Computational Mutagenesis of a Minibinder against a Putative Cystathionine

The target was a putative cystathionine from Planctomycetota, and the sequence modelled may be one domain of it.

Target sequence: MLTVGDICTRSPRVTTPEASLAQAAKVMWEGDCGMLPVIDAERKVIGVISDRDVALALAVRGAKAHEAKVREAMGTRVVSCRAEEPIGAALSRLAKFQVRRLPVVSAGGVIEGILSIADAISSSGRFMGEKGQDLTGDAIVRVLQAIGESPDAKKTLQIPGKR

Starting minibinder sequence: MSERERATLIFLAVMQDPEISFEEAKRLALRELKGFSEEEIREIFRRVFRALGDEEAEEEFFREFMKELEEVRR

No laboratory measurements were made; the structures and the effects on binding were all computed predictions.

Trial 1. The mutation was Ala29 to Leu, in the binder's second helix. It was predicted to be strongly harmful, and the parent was kept. Ala29 had only grazed the target's Trp29, and with Leu29 the model no longer placed the binder with confidence. The larger side chain may not have fitted where alanine had made so light a contact.

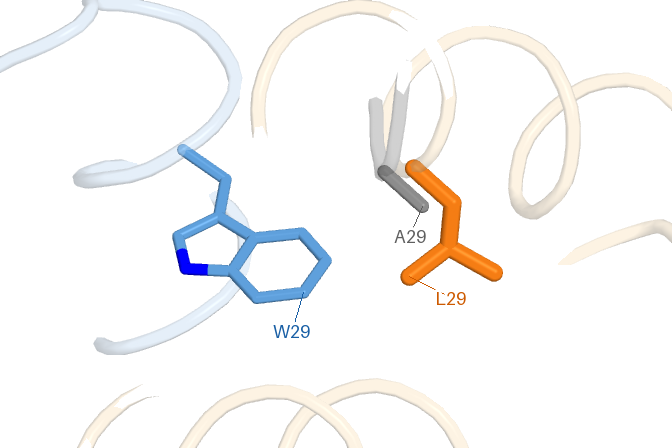
Close-up of Ala29 to Leu beside the target's Trp29, with the old side chain in gray, the new one in orange and the target in blue. Throughout, dashed lines are the polar contacts of just the one model drawn; a bond that most other predictions lack is treated as absent in the text.

Trial 2. Leu33, in the loop after the second helix, was changed to Ala. Predicted binding was greatly reduced, so the parent stayed in place. Leu33 had packed against the target's Trp29, whereas the Ala33 variant gave no reliable placement. A likely reason is that alanine is too small to replace leucine's nonpolar contact with the tryptophan.

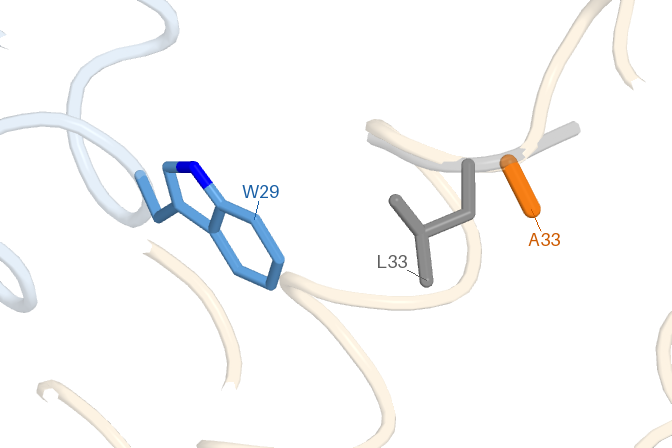
Close-up of Leu33 to Ala near the target's Trp29, with the variant laid onto the earlier design's pose.

Trial 3. The mutation was Met1 to Tyr, at the binder's first residue. It was predicted to be very harmful, and the parent was retained. Met1 had rested on the target's Ala55 and Leu56, a nonpolar patch, but the Tyr1 variant had no dependable pose. Tyrosine's bulkier, more polar side chain may have suited this patch less well.

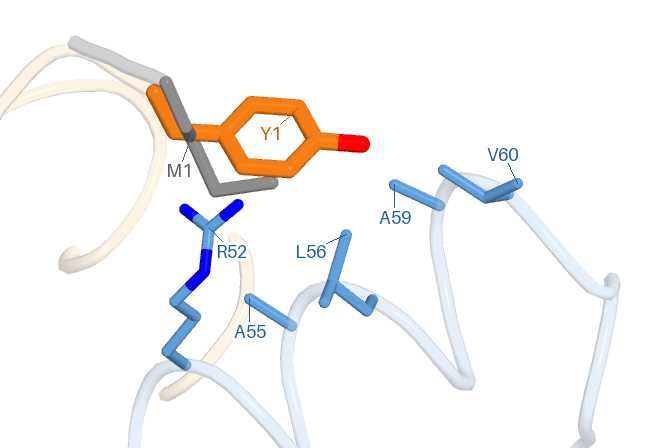
Close-up of Met1 to Tyr with the target's Arg52, Ala55, Leu56, Ala59 and Val60.

Trial 4. Two mutations in the first helix were made together, Leu9 to Ile and Leu12 to Tyr. The pair was predicted to be severely harmful, leaving the parent unchanged. Leu9 had packed on the target's Ala55 and Ala59; Ile9 kept Ala55 but met Leu58 instead of Ala59. Leu12 had covered Leu58, while Tyr12 held no stable contact. Elsewhere, Met1 lost Leu56 and the binder's Arg31 lost its packing on Glu30, although the binder's Glu32 now touched the target's Asp32. Poorer nonpolar coverage is a plausible cause, but the two mutations cannot be separated.

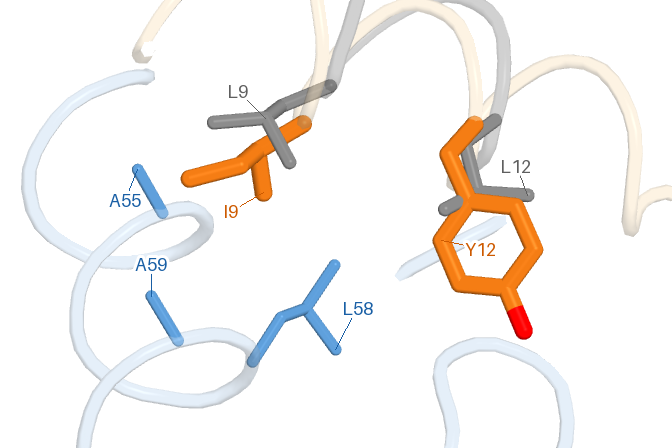
Close-up of Leu9 to Ile and Leu12 to Tyr with the target's Ala55, Leu58 and Ala59.

Trial 5. Glu32, in the second helix, was changed to Lys. Predicted binding was improved, and the Lys32 design became the parent. Glu32 had packed on the target's Trp29 while lying close to Asp32, which is also negative. Lys32 kept the tryptophan contact and formed a salt bridge with Asp32. Replacing repulsion with attraction probably helped, even though the binder's Gln16 lost its hydrogen bonds to His66. The binder's Arg6 also gained packing on Asp51.

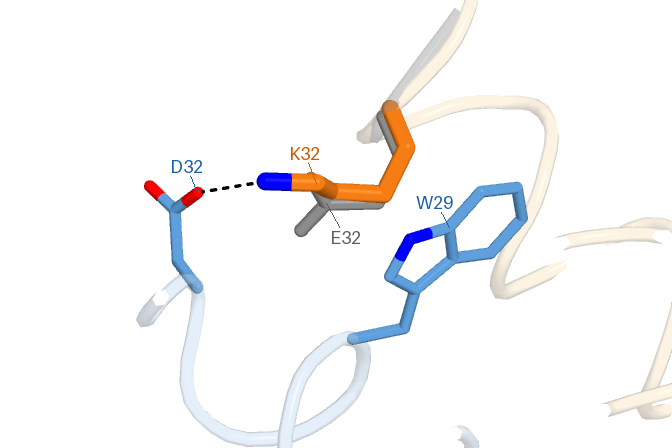
Close-up of Glu32 to Lys with the target's Trp29 and Asp32.

Trial 6. The mutation was Leu9 to Tyr, in the first helix. Predicted binding was essentially unchanged, and the parent was kept. Leu9 had packed on the target's Ala55 and Ala59; Tyr9 retained both and added Leu58. The aromatic ring could apparently stand in for leucine's nonpolar surface here, but the extra contact brought no predicted gain.

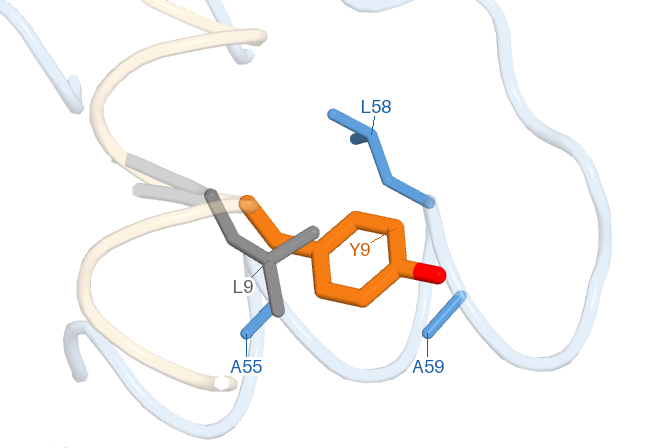
Close-up of Leu9 to Tyr with the target's Ala55, Leu58 and Ala59.

Trial 7. Ala13, in the first helix, was changed to Pro. This was predicted to be extremely harmful, so the parent stood. Ala13 had lain lightly against the target's Ala22, Ala25, Val54, Leu58 and Ala65, and the Pro13 variant lost any trustworthy pose. Proline generally disrupts the interior of a helix, which may have disturbed the binder's whole contact surface.

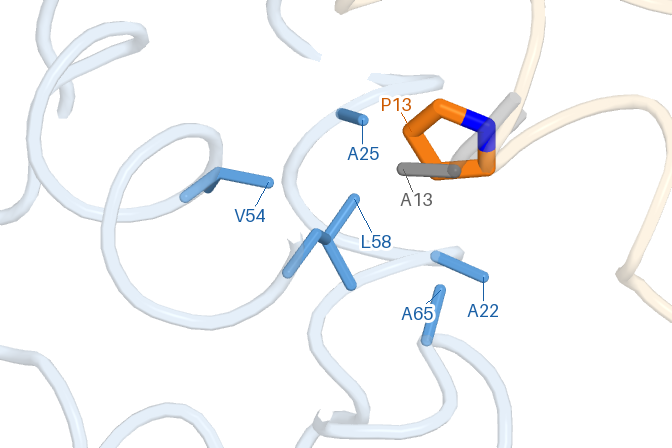
Close-up of Ala13 to Pro with the target's Ala22, Ala25, Val54, Leu58 and Ala65.

Trial 8. The mutation was Lys32 to Met, at the position altered in trial 5. Predicted binding fell sharply, and the parent remained. Met32 still packed on the target's Trp29, but the salt bridge between Lys32 and the target's Asp32 was gone. Nonpolar contact alone was seemingly not enough at this site, where methionine offers neither a charge nor a good hydrogen-bonding group.

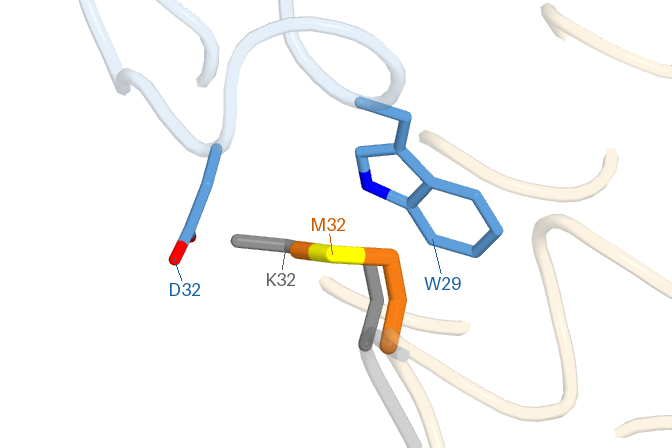
Close-up of Lys32 to Met with the target's Trp29 and Asp32.

Trial 9. Ile10, in the first helix, was changed to Leu. The mutation was predicted to be harmful, and the parent was not replaced. Ile10 had packed on the target's Trp29, Asp51 and Val54; Leu10 kept all three and also reached Ala25 and Ala55. The contacts therefore do not explain the loss. The two side chains differ in shape rather than polarity, so a less favorable fit is possible.

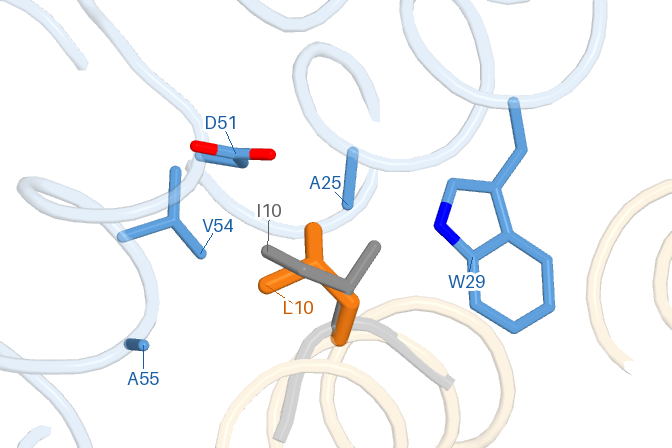
Close-up of Ile10 to Leu with the target's Ala25, Trp29, Asp51, Val54 and Ala55.

Trial 10. The mutation was Arg31 to Tyr, in the second helix. It was predicted to be highly damaging, and the parent was kept. The side chain of Arg31 had hydrogen-bonded to the backbone of the target's Trp29 and Glu30 and packed on Glu30. Tyr31 turned to Asp32 instead, with packing and a hydrogen bond. That exchange probably did not make up for losing arginine's positive charge and its contacts with Glu30.

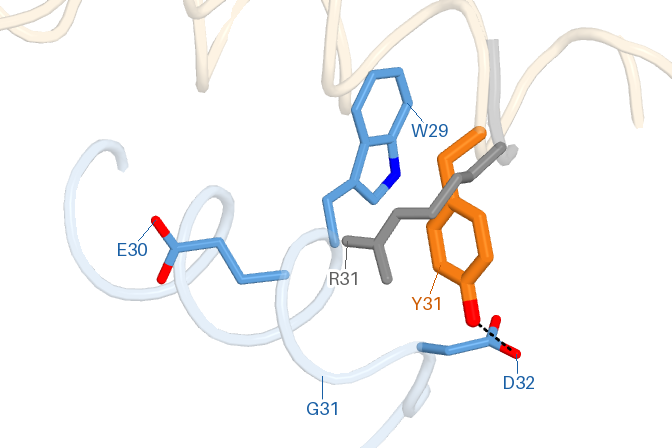
Close-up of Arg31 to Tyr with the target's Trp29, Glu30, Gly31 and Asp32.

Trial 11. Leu9 to Lys and Leu12 to Tyr were introduced together in the first helix. Predicted binding was drastically reduced, and the parent was unchanged. Lys9 still packed on the target's Ala55 and Ala59, but Tyr12 made only slight contact with Leu58, which Leu12 had covered. Met1 also lost Leu56. Weaker packing around Leu58 may have contributed, as may a charge placed among nonpolar residues; the trial cannot tell them apart.

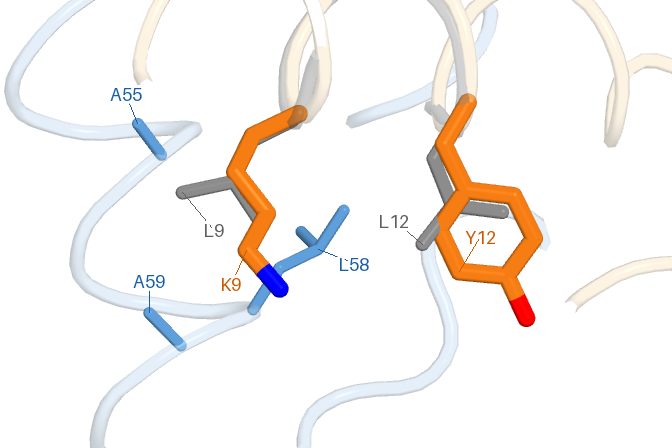
Close-up of Leu9 to Lys and Leu12 to Tyr with the target's Ala55, Leu58 and Ala59.

Trial 12. Met1 to Tyr was combined with Arg6 to Thr, in the first helix. Together they were predicted to be very harmful, so the parent was retained. Tyr1 packed on the target's Ala55 and Leu56, as Met1 had, and added Ala59. Arg6 had packed on Asp51 and formed a salt bridge with it, despite lying near the target's Arg52; Thr6 kept only the packing. The lost charge pair is a reasonable suspect, but the share of each mutation is unknown.

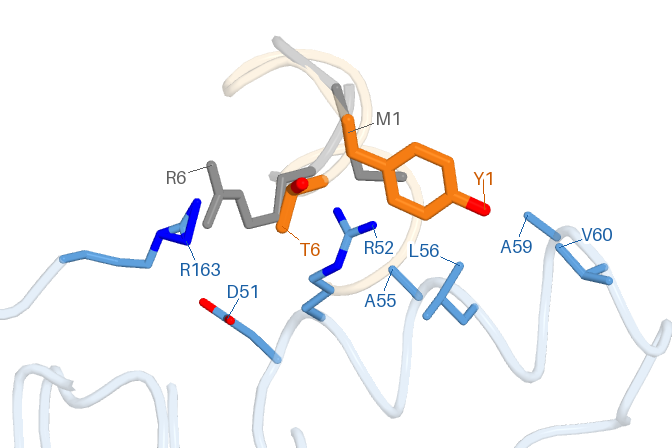
Close-up of Met1 to Tyr and Arg6 to Thr with the target's Asp51, Arg52, Ala55, Leu56, Ala59, Val60 and Arg163.

Trial 13. Two first-helix mutations were paired, Val14 to Glu and Gln16 to Arg. Predicted binding was much reduced, and the parent held. Val14 had packed on the target's Ala25 and Trp29, while the side chain of Gln16 had hydrogen-bonded to the backbone of Ala65 and packed on that residue. The double variant had no credible pose. A charged Glu14 would be poorly suited to Val14's nonpolar surroundings, although Arg16 may equally have been at fault.

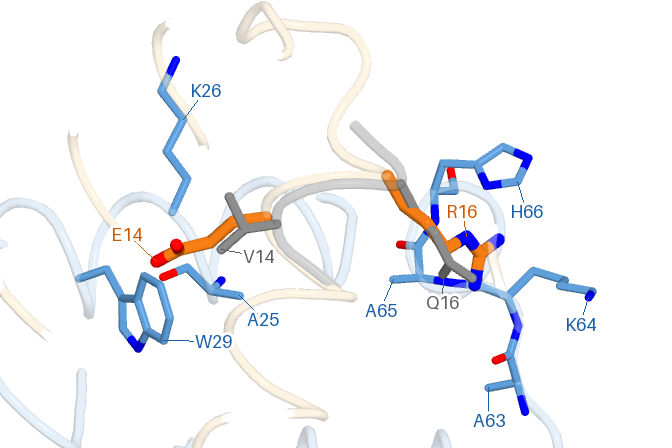
Close-up of Val14 to Glu and Gln16 to Arg with the target's Ala25, Lys26, Trp29, Ala63, Lys64, Ala65 and His66, the variant laid onto the earlier design's pose.

Trial 14. Arg4 to Phe, in the first helix, was joined with Lys32 to Asn, in the second. The pair was predicted to be helpful, and this design became the parent. Neither Arg4 nor Phe4 held a stable target contact. Asn32 gave up the salt bridge with the target's Asp32 but kept packing on Trp29, and its side chain hydrogen-bonded to that residue's backbone. This polar contact may have offset the lost charge pair. Arg6 lost its salt bridge with Asp51, and Arg31 its hydrogen bond to the Trp29 backbone, so the source of the gain remains unresolved.

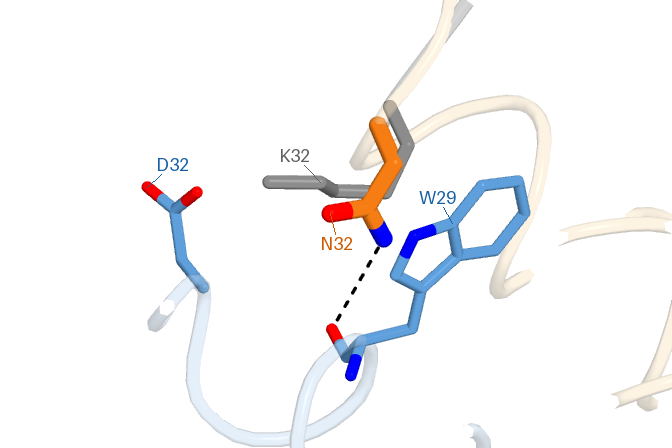
Close-up of Lys32 to Asn with the target's Trp29 and Asp32.

Trial 15. The first helix received Phe11 to His and Ala13 to Leu. This combination was predicted to be severely harmful, and the parent was kept. Phe11 had packed on the target's Trp29, and Ala13 had lightly touched Leu21, Ala22, Ala25, Val54, Leu58 and Ala65. No convincing pose remained. Histidine is more polar than phenylalanine and leucine larger than alanine, so either change could have upset the fit.

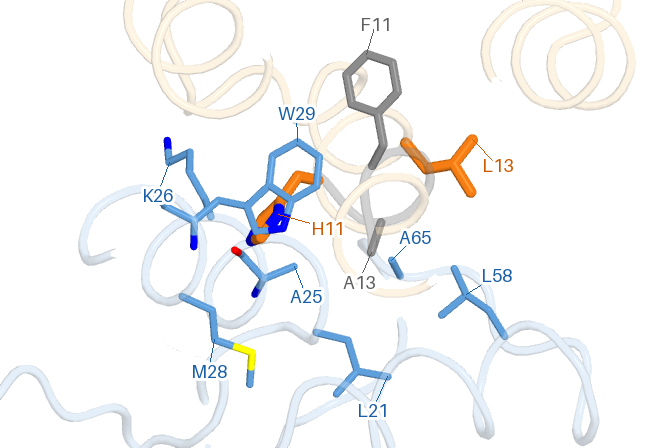
Close-up of Phe11 to His and Ala13 to Leu with the target's Leu21, Ala25, Lys26, Met28, Trp29, Leu58 and Ala65, the variant laid onto the earlier design's pose.

Trial 16. Glu24, in the second helix, was changed to Arg. Predicted binding was reduced, and the parent stayed. Glu24 had formed a salt bridge with the target's Lys26 while lying near the like-charged Glu30. Arg24 reversed the arrangement, pairing with and packing on Glu30 but losing Lys26. Placing a positive charge near Lys26 may have cost more than the new pairing returned.

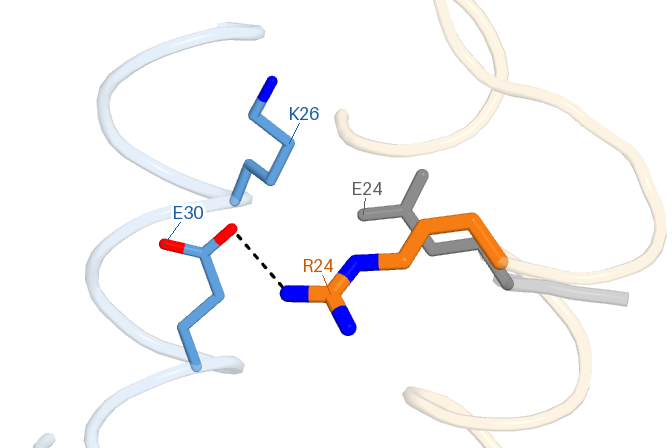
Close-up of Glu24 to Arg with the target's Lys26 and Glu30.

Trial 17. The mutation was Arg27 to Glu, in the second helix. It was predicted to be harmless, with binding about the same, and the parent was not replaced. Arg27 had formed a salt bridge with the target's Glu30, whereas Glu27 had no lasting target contact. Gln16 gained a hydrogen bond to His66, which may have compensated. The Arg27 salt bridge thus appeared dispensable.

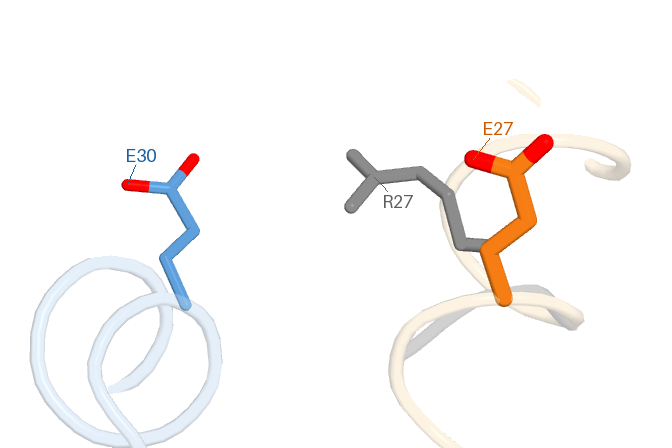
Close-up of Arg27 to Glu with the target's Glu30.

Trial 18. Phe4 to Arg and Asn32 to Arg were made together. Predicted binding was reduced, and the parent remained. Arg4 again lacked a stable contact. Arg32 packed on the target's Trp29 and Asp32 and formed a salt bridge with Asp32, but the hydrogen bond from Asn32 to the Trp29 backbone was lost. Arg6 regained its salt bridge with Asp51. Added charge pairs evidently did not guarantee a gain; the lost backbone bond may have mattered, but the change at position 4 clouds the reading.

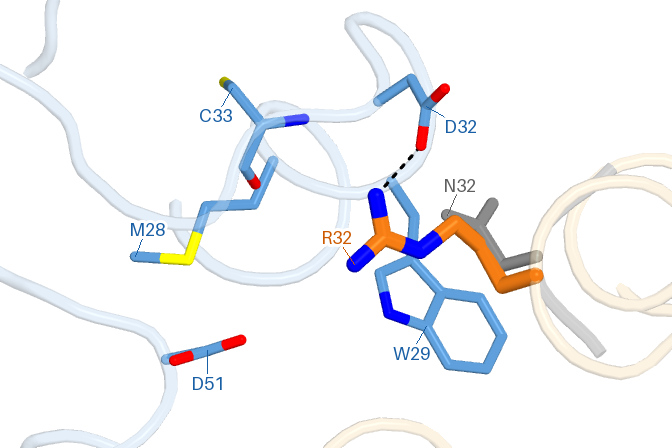
Close-up of Asn32 to Arg with the target's Met28, Trp29, Asp32, Cys33 and Asp51.

Trial 19. The last pair was Ile10 to Val and Ala13 to Arg, both in the first helix. It was predicted to be profoundly harmful, and the parent was kept. Ile10 had packed on the target's Trp29, Asp51 and Val54, and Ala13 had lightly touched its mostly nonpolar surroundings. The variant had no secure pose. A large, charged Arg13 would be expected to fit badly there, though Val10 may also have contributed.

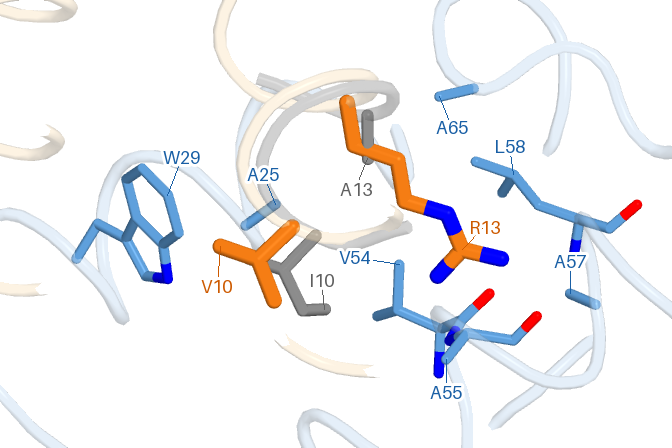
Close-up of Ile10 to Val and Ala13 to Arg with the target's Ala25, Trp29, Val54, Ala55, Ala57, Leu58 and Ala65, the variant laid onto the earlier design's pose.

The best design overall was the one from trial 14, which carried Phe4 and Asn32 and was predicted to bind better than the starting design.

Final minibinder sequence: MSEFERATLIFLAVMQDPEISFEEAKRLALRNLKGFSEEEIREIFRRVFRALGDEEAEEEFFREFMKELEEVRR

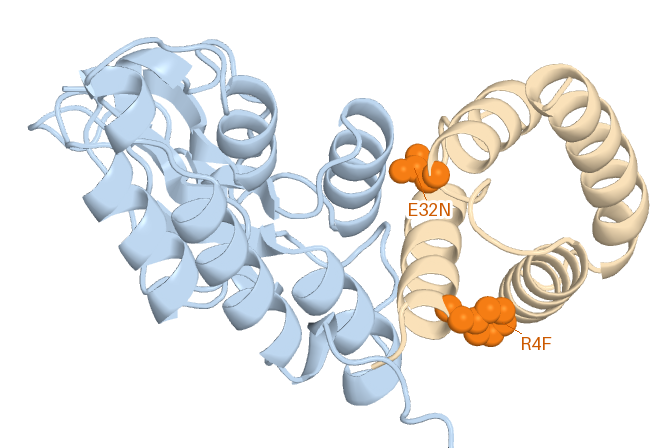
The whole final complex, with the target in pale blue, the binder in pale orange and the side chains that differ from the start shown as orange spheres.

What the predictions favored was a nonpolar first helix set against the target's Trp29, Val54, Ala55, Leu58 and Ala59, bordered by selected polar contacts. Ile10 was preferred to leucine. Position 9 accepted leucine or tyrosine, while isoleucine and lysine failed only alongside Tyr12. That makes leucine the safer choice at position 12, though Tyr12 was never tried alone. Ala13 should not become proline, and larger replacements there failed in company with other mutations. Phe11, Val14 and Gln16 are best kept, but their separate contributions were not established.

Around the target's Trp29, the predictions favored Leu33 for its nonpolar bulk and a small Ala29. Position 32 called for a side chain that both packs on Trp29 and offers suitable polarity: lysine surpassed glutamate, methionine was poor, and asparagine did best, albeit together with Phe4. Arg31 was preferred to tyrosine, and Glu24, facing Lys26, to arginine. Arg27 was replaceable. Met1 was favored over tyrosine, whereas the value of Arg6 near Asp51 was tested only in combination. The main things to avoid are oversized residues at tight positions, lost nonpolar contact with Trp29, and like charges facing each other without compensation.